# Side-chain chemistry at an antibody interface with a bacterial FYVE-type domain

A surface that mixes exposed hydrophobic groups with charges of both signs poses a difficult problem: a binder must cover the former without burying the latter unpaired. The target here, a bacterial FYVE-type domain-containing protein, presents such a surface to an antibody Fv. All structures are computed, and every effect comes from comparing predicted interfaces rather than from measurement.

Target sequence: MNENYKSQCMFCGAQVGEISQRTEELVNKIYYCSKCMKNYCDQCSYEEQRDGELVQLCLRCDSRLNKIDEL

Starting design: VH: QVQLVQSGAEVKKPGASVKVSCKASGYTFDKQLMNWVRQAPGQGLEWMGWIFAKVTMTNYAQKVQGRVTMTADTSTSTAYMDLRSLRSDDTAVYYCARDSDYDPDDDDYGRMVWGQGTTVTVSS VL: DIVMTQTPLSLSVTPGQPASISCKSSQSVVLFNGNSELYWYLQKPGQPPQLLIYEASNRASGVPDRFSGSGSGTDFTLKISRVEAEDVGIYYCMQDFLEPYTFGQGTKVEIK

Modelled complex:
């Protein structure tokens, strides 16, 4: 089992506390997409208001993401 | 049906720029990543990056970082790849490729769709 | 970056004979559910790449059953049970486990 892939963003490769190569910003959070079964950081996902709640969304499948790690 | 139709061949001199277009149809353009991949003559495939049009988010391969800009026009469902400061080793066929569907319940799971390719020749 | 290494780089095959192509990744490309993020593409002359195999072993729709993929972890194999003239082209393995997406060098398959 590859432990490093669990906490690593699929797009930029960063873990929480690292600088994203894509944005040059600190990664504060890692999310999991249960549809595509991959991790995405806060720099490599997007937010949208849905029913008065701000939700984080997967770039690939537009599914609501679940936070799995943070600073 | 999903189709990606690219702009025509280009001949450029070193130091110039090229902008390749990719017009998409048959799917929701701004909800799927659009990848760009190139292939030098007689060589393998090299991923260049992607654009997510809905929020104008991009990711570029490090080898082309600083020389490439990927944009999109959602009103025309067209993605663009602009490569600057061209060198002779940028001579290649450039493909757009809609990213695969990553929802395993969908029939299109795992399937990229590729454009026909655009030949860019950079010569003195 | 995950390096994908194909062998051989060139094959010349008598029609009707089998062919086998190896792809090795520099690190594991396996998801928690056991699926390998490993794909096989065929690029026929003058055409863009077309998908043959997704997730190491699943044939894409419309792909003949003479094509099969196997392997897990870092070692993967594409087999063609009986090579036909339409199978000529360059075969690539590709991973999308982590960006950057990377391709093998390609294996050119020709008919003797």
């Amino acid at each position: 089992m590859n432990e490093n892939y669990k906490s690593q963003c699929m797009f930029c490769g960063a873990q929480v506390g690292e600088i994203s190569q894509r944005t040059e910003e600190l990664v504060n959070k890692i999310y999991y997409c249960s549809k595509c079964m991959k991790n995405y950081c806060d720099q490599c996902s997007y937010e949208e208001q849905r029913d008065g709640e701000l939700v984080q969304l997967c770039l690939r499948c537009d599914s609501r993401l679940n936070k799995i790690d943070e600073l | 049906q999903v189709q990606l139709v690219q702009s025509g061949a280009e001949v450029k001199k070193p130091g110039a720029s090229v902008k390749v277009s990719c017009k998409a149809s048959g799917y929701t353009f701004d909800k799927q990543l659009m990848n760009w991949v190139r292939q030098a003559p007689g060589q393998g495939l090299e991923w260049m990056g992607w654009i997510f049009a809905k929020v104008t988010m991009t990711n570029y391969a490090q080898k082309v970082q600083g020389r490439v800009t990927m944009t999109a026009d959602t009103s025309t469902s067209t993605a663009y790849m602009d490569l600057r400061s061209l060198r002779s080793d940028d001579t290649a066929v450039y493909y757009c490729a809609r990213d695969s569907d990553y929802d395993p319940d969908d029939d299109d799971y795992g399937r990229m769709v590729w454009g026909q390719g655009t030949t860019v020749t950079v010569s003195s | 970056d995950i390096v994908m290494t194909q062998t051989p780089l060139s094959l010349s095959v008598t029609p009707g004979q089998p062919a086998s192509i190896s792809c090795k990744s520099s690190q594991s490309v396996v998801l928690f559910n056991g699926n390998s993020e490993l794909y096989w593409y065929l690029q026929k002359p003058g055409q863009p790449p077309q998908l043959l195999i997704y997730e190491a072993s699943n044939r894409a729709s419309g792909v003949p059953d003479r094509f099969s993929g196997s392997g897990s972890g870092t070692d993967f194999t594409l087999k063609i049970s009986r090579v036909e003239a339409e199978d000529v082209g360059i075969y690539y393995c590709m991973q999308d486990f982590l960006e950057p997406y990377t391709f093998g060098q390609g294996t050119k398959v020709e008919i003797k």

Numbering is sequential along each chain. The prefixes H: and L: mark the binder's heavy and light chains, and target residues carry no prefix. Each mutant is built on, and compared with, the best design so far.

## 1. L:L31H

All told, the L:L31H mutant is predicted to bind more weakly, and the starting design is retained. In CDR-L1, L:Leu31 packs against Lys38. Histidine extends this contact to Tyr32 and Met37 and hydrogen-bonds to the Met37 backbone. The added contacts do not explain the decline, although partly burying a polar ring may cost more than they return.

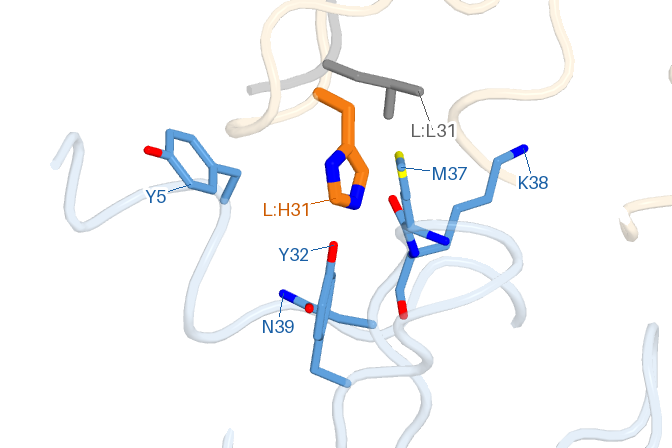
L:L31H near Tyr32, Met37 and Lys38, with the old side chain gray, the new one orange and target residues blue. Only one of the repeated predictions is pictured each time, with dashes for its possible hydrogen bonds; the discussion ignores those that don't recur across predictions.

## 2. H:F52S

For H:F52S, the prediction is unchanged binding, so the substitution is not kept. H:Phe52 in CDR-H2 rests on Tyr46 and Leu59, whereas serine makes no lasting contact. Nearby, H:Lys54 exchanges its salt bridge with Glu48 for one with Asp62. The phenyl ring appears dispensable, perhaps because the loop can compensate.

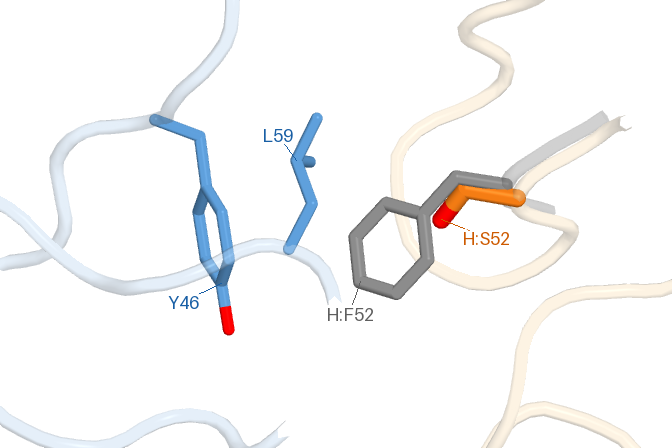
H:F52S beside Tyr46 and Leu59.

## 3. L:N33G and L:F97Y

Upon introducing L:N33G and L:F97Y, the complex is expected to form as readily as before, and neither is retained. Glycine gives up most of the contact that L:Asn33 in CDR-L1 makes with Met37. In CDR-L3, the ring at position 97 packs on Met10 instead of Tyr5. Both changes may be minor, or they may offset each other.

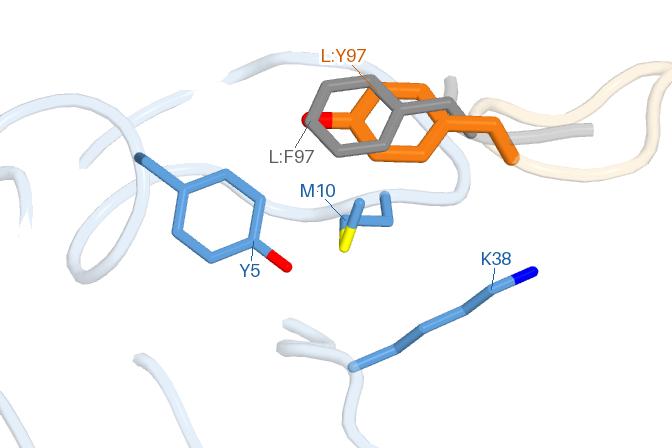
L:F97Y with Tyr5, Met10 and Lys38.

## 4. H:F52H and L:L98F

What H:F52H and L:L98F do together is raise predicted binding, making this mutant the best design so far. H:His52 keeps the contact with Leu59 but loses Tyr46. In CDR-L3, where L:Leu98 touches only Met10, phenylalanine also reaches Tyr5 and Gly13. Broader nonpolar coverage is a plausible contribution, but the paired substitutions cannot be credited separately.

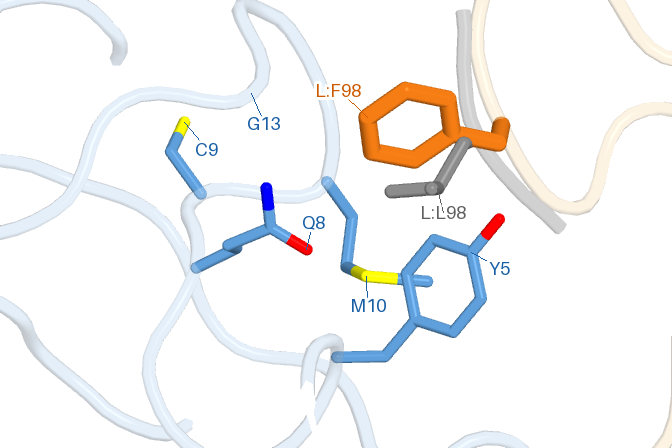
L:L98F among Tyr5, Met10 and Gly13.

## 5. L:F32Y and L:N33A

In the computational screen, L:F32Y with L:N33A is predicted to leave binding unchanged, and the pair is set aside. These CDR-L1 substitutions loosen the contacts of position 32 with Met1 and position 33 with Met37. Meanwhile, L:Asn35 meets Met37, L:Asp96 pairs with Lys38, and H:Tyr102 reaches Lys35. These gains may balance the losses.

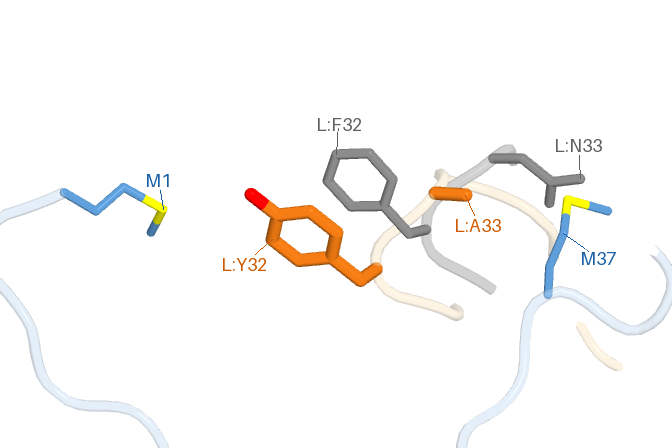
L:F32Y and L:N33A near Met1 and Met37.

## 6. L:D96E

Overall, the L:D96E mutant is modelled as binding no differently, so aspartate stays. Either acid at this CDR-L3 position forms a salt bridge with Arg60 and a backbone hydrogen bond to Lys38. The long, flexible arginine presumably accommodates the extra methylene group.

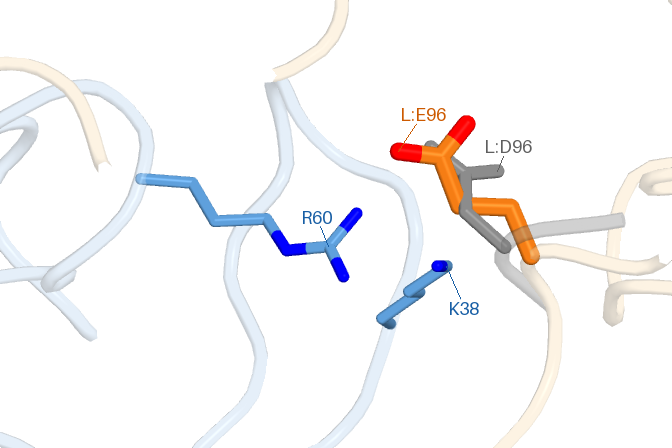
L:D96E with Lys38 and Arg60.

## 7. L:N33F and L:F98V

The prediction for L:N33F with L:F98V is weakened binding, and both are discarded. L:Phe33 adds Tyr32 to the existing contact with Met37. Valine, however, only grazes Met10, whereas L:Phe98 covers Tyr5, Met10 and Gly13. A short, branched side chain probably leaves this patch underfilled, although a penalty from the bulkier residue at position 33 cannot be excluded.

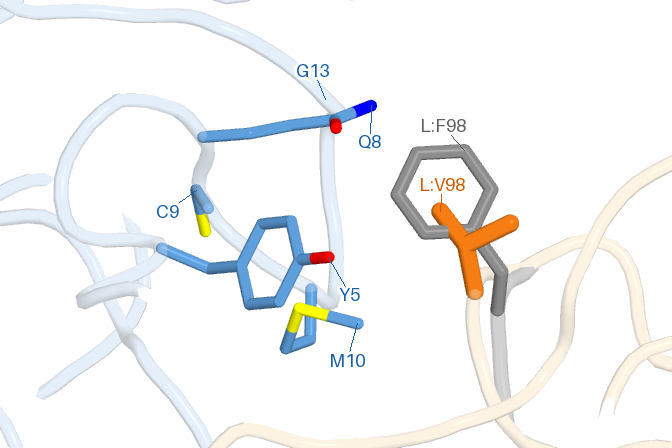
L:F98V facing Tyr5, Met10 and Gly13.

## 8. L:F97Y

With L:F97Y alone, the complex is predicted to form just as readily, and phenylalanine is retained. L:Phe97 now contacts both Tyr5 and Met10, while tyrosine keeps only Met10. As in mutant 3, the hydroxyl brings no new hydrogen bond, and the ring's contact with Tyr5 seems to matter little.

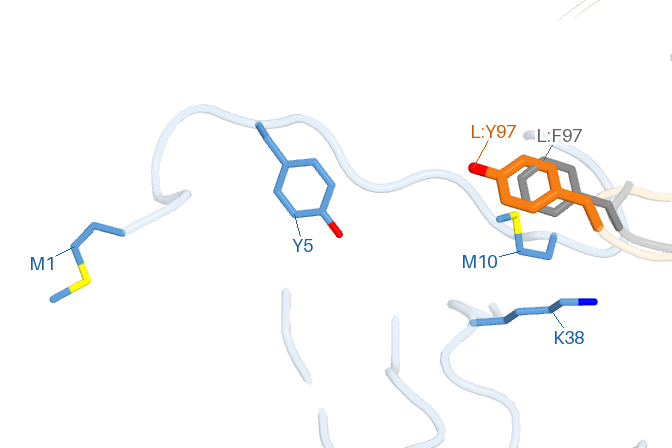
L:F97Y beside Tyr5 and Met10.

## 9. H:K54M

The computed effect of H:K54M is essentially to leave binding as it was, so lysine stays. Methionine preserves the packing of this CDR-H2 position on Tyr46 but cannot form the salt bridge with Glu48. Elsewhere, H:Trp50 loses Arg22, and L:Ser28 and L:Phe97 engage Asn2. The ion pair may be worth little, as is common when water competes for both charges.

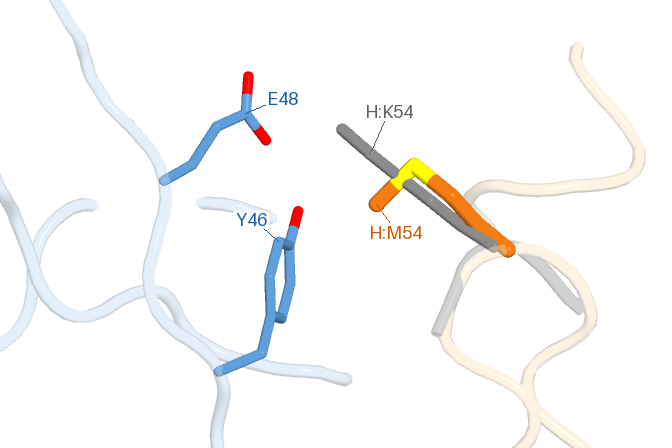
H:K54M next to Tyr46 and Glu48.

## 10. L:F97Y and L:F98L

In the screen, L:F97Y with L:F98L is predicted to have no appreciable effect on binding, and neither is adopted. Both positions keep Met10 but release Tyr5, position 98 also loses Gly13, and L:Asp96 gains a salt bridge with Lys38. That leucine suffices here cautions against attributing the gain in mutant 4 to L:Phe98 alone. Unlike valine, both leucine and phenylalanine pack well on Met10, which may be the more important requirement.

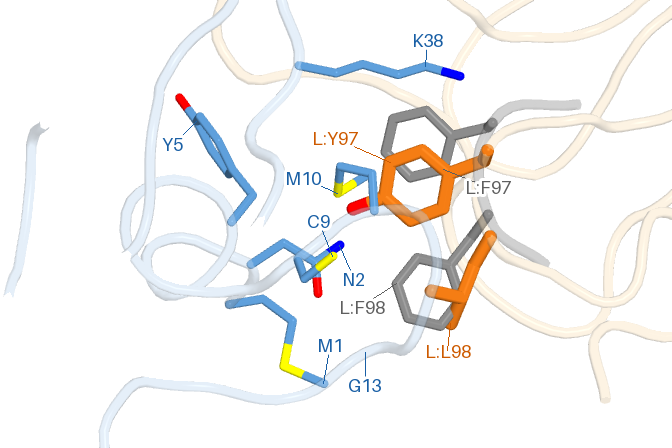
L:F97Y and L:F98L around Tyr5, Met10 and Gly13.

## 11. H:D99E

On balance, the H:D99E mutant is expected to bind no differently and is not carried forward. Glutamate preserves the salt bridge between this CDR-H3 position and Arg60, while H:Tyr102 picks up Lys35. As at L:Asp96, the arginine appears indifferent to the length of its acidic partner.

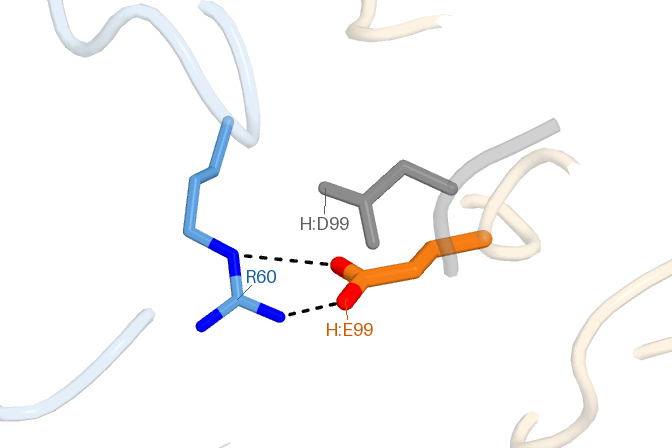
H:D99E opposite Arg60.

## 12. H:K54M and H:M57H

For H:K54M with H:M57H, the computed verdict is weaker binding, and the pair is dropped. Position 54 again keeps Tyr46 and loses Glu48. Also in CDR-H2, H:Met57 lies against Leu59, whereas histidine packs on Arg22 and hydrogen-bonds to it. Since H:K54M alone is neutral in the same background, H:M57H is the likelier cause. The new polar contact apparently fails to replace hydrophobic cover of Leu59.

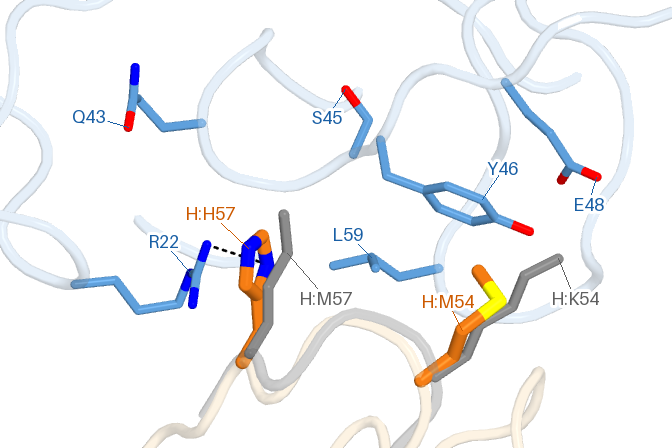
H:K54M and H:M57H with Arg22, Tyr46, Glu48 and Leu59.

## 13. H:Y102K

Upon H:Y102K, the complex is predicted to form more readily, and this mutant becomes the best design so far. H:Tyr102 in CDR-H3 packs on Cys36, Arg60 and Cys61. Lysine loses Cys61 and places a positive charge near Arg60, so its own contacts do not explain the gain. However, H:Asp103 and H:Asp105 now form salt bridges with Lys35. Replacing the ring may let this acidic loop settle more favorably against the target.

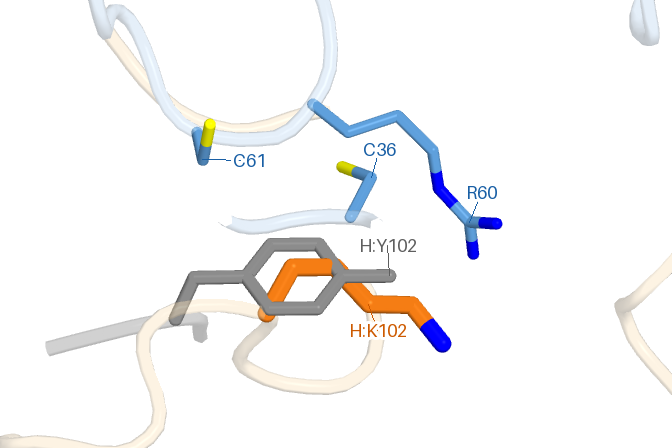
H:Y102K beside Cys36, Arg60 and Cys61.

## 14. H:K54Y

What H:K54Y does, by prediction, is leave binding where it was, and lysine again remains. Tyrosine packs on Tyr46 and Glu48, replacing the salt bridge with a hydrogen bond. H:His52 gains a hydrogen bond to the Leu59 backbone, while the links of H:Leu33 to Leu59, H:Asp105 to Lys35 and L:Phe32 to the Met37 backbone lapse. Lysine, methionine and tyrosine all cover Tyr46, suggesting that charge is optional here.

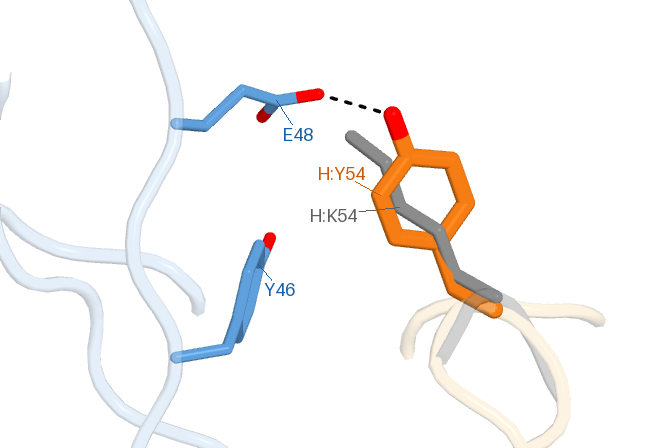
H:K54Y against Tyr46 and Glu48.

## 15. H:T58A and L:F32I

The screen predicts that H:T58A with L:F32I weakens binding, so neither is kept. In CDR-H2, alanine preserves the backbone hydrogen bond from position 58 to Arg22. L:Phe32 by now packs on Lys6, Tyr32, Met37 and Asn39 and shares a main-chain hydrogen bond with Met37, whereas isoleucine retains only Tyr32. H:Lys54 also loses Tyr46, and H:Asp105 loses Lys35. Removal of the broad aromatic face is the more plausible cause, though it is not tested alone.

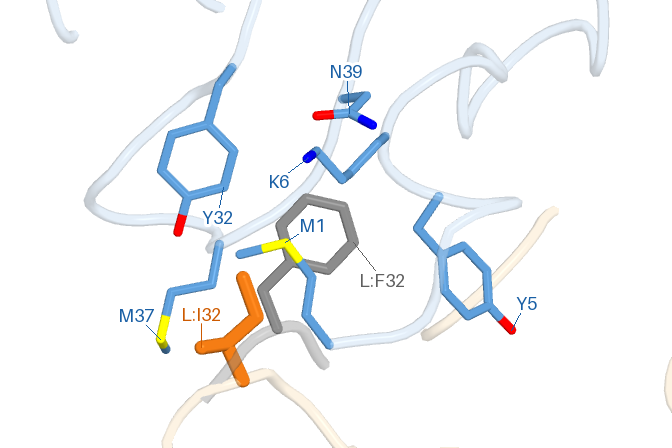
L:F32I near Lys6, Tyr32, Met37 and Asn39.

## 16. L:E99G

All told, the L:E99G mutant is predicted to bind more strongly and becomes the best design so far. L:Glu99 in CDR-L3 lies against Phe11 without a salt-bridge partner. Glycine gives up that packing but restores a main-chain hydrogen bond with Met10 seen in the starting design. Removing a carboxylate from a hydrophobic surface, or freeing the backbone, may account for the gain. It comes even though H:Leu33 loses Phe11 and H:Asp105 loses Lys35.

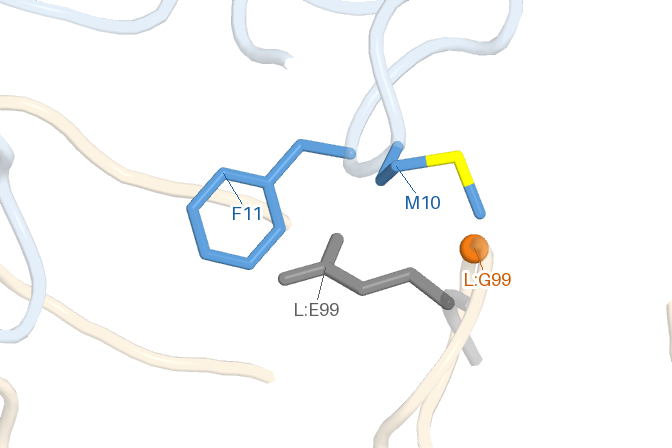
L:E99G adjacent to Met10 and Phe11.

## 17. H:W50M and L:E37Q

For H:W50M with L:E37Q, predicted binding is far weaker, and both are rejected. H:Trp50 in CDR-H2 spans Phe11, Arg22 and Leu59, whereas methionine reaches only Phe11. In CDR-L1, glutamine reduces the salt bridge with Lys38 to a hydrogen bond. The binder also shifts: H:Thr58 and H:Asn59 release Arg22, H:Leu33 moves from Leu59 to Phe11, and H:Met57 meets Phe11 and Arg22. The indole and the ion pair may each help fix the orientation, but their contributions cannot be separated.

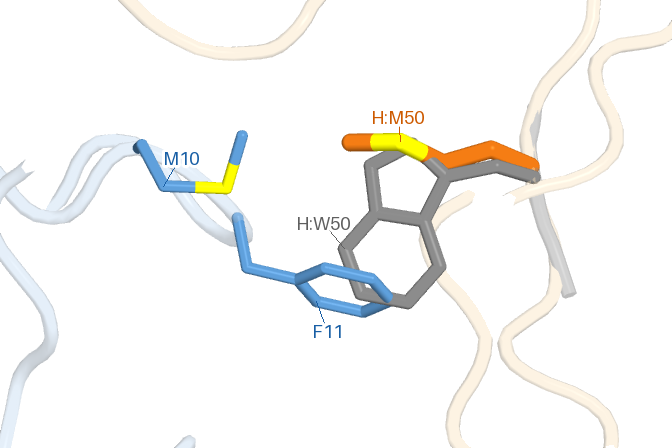
H:W50M near Met10 and Phe11, with the old binder laid onto the new pose.

## What the target asks of a binder

The best design overall is mutant 16, which carries H:F52H, H:Y102K, L:L98F and L:E99G. It is predicted to bind far better than the starting design, with a confidently modelled interface.

Final design: VH: QVQLVQSGAEVKKPGASVKVSCKASGYTFDKQLMNWVRQAPGQGLEWMGWIHAKVTMTNYAQKVQGRVTMTADTSTSTAYMDLRSLRSDDTAVYYCARDSDKDPDDDDYGRMVWGQGTTVTVSS VL: DIVMTQTPLSLSVTPGQPASISCKSSQSVVLFNGNSELYWYLQKPGQPPQLLIYEASNRASGVPDRFSGSGSGTDFTLKISRVEAEDVGIYYCMQDFFGPYTFGQGTKVEIK

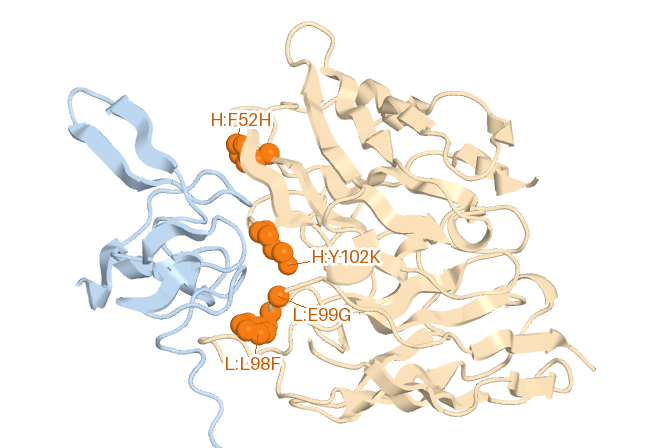
The final complex, with the target pale blue, the binder pale orange and side chains that differ from the start as orange spheres.

The predictions favor nonpolar cover of the target's hydrophobic groups. H:Trp50 spans Phe11 and Leu59, H:Met57 adds to the packing on Leu59, and L:Leu31 and the aromatic L:Phe32 flank Met37. Met10 is suited by phenylalanine or leucine at L:98, with glycine at L:99 pairing with its backbone.

They also favor acidic partners for the basic residues: aspartate or glutamate at H:99 and L:96 for Arg60, L:Glu37 for Lys38, and H:Asp103 for Lys35, a pairing that appears when H:102 is lysine. Positions H:52, H:54 and L:97 are more permissive, although the retained histidine at H:52 belongs to an improving pair.

The clearest features to avoid are histidine at L:31, glutamate at L:99 beside Phe11 and, probably, histidine at H:57. Smaller side chains at H:50 and L:32, valine at L:98 and loss of the charge at L:37 are also suspect, although each is seen only alongside another substitution. Throughout, additional contacts alone are an unreliable guide to predicted affinity.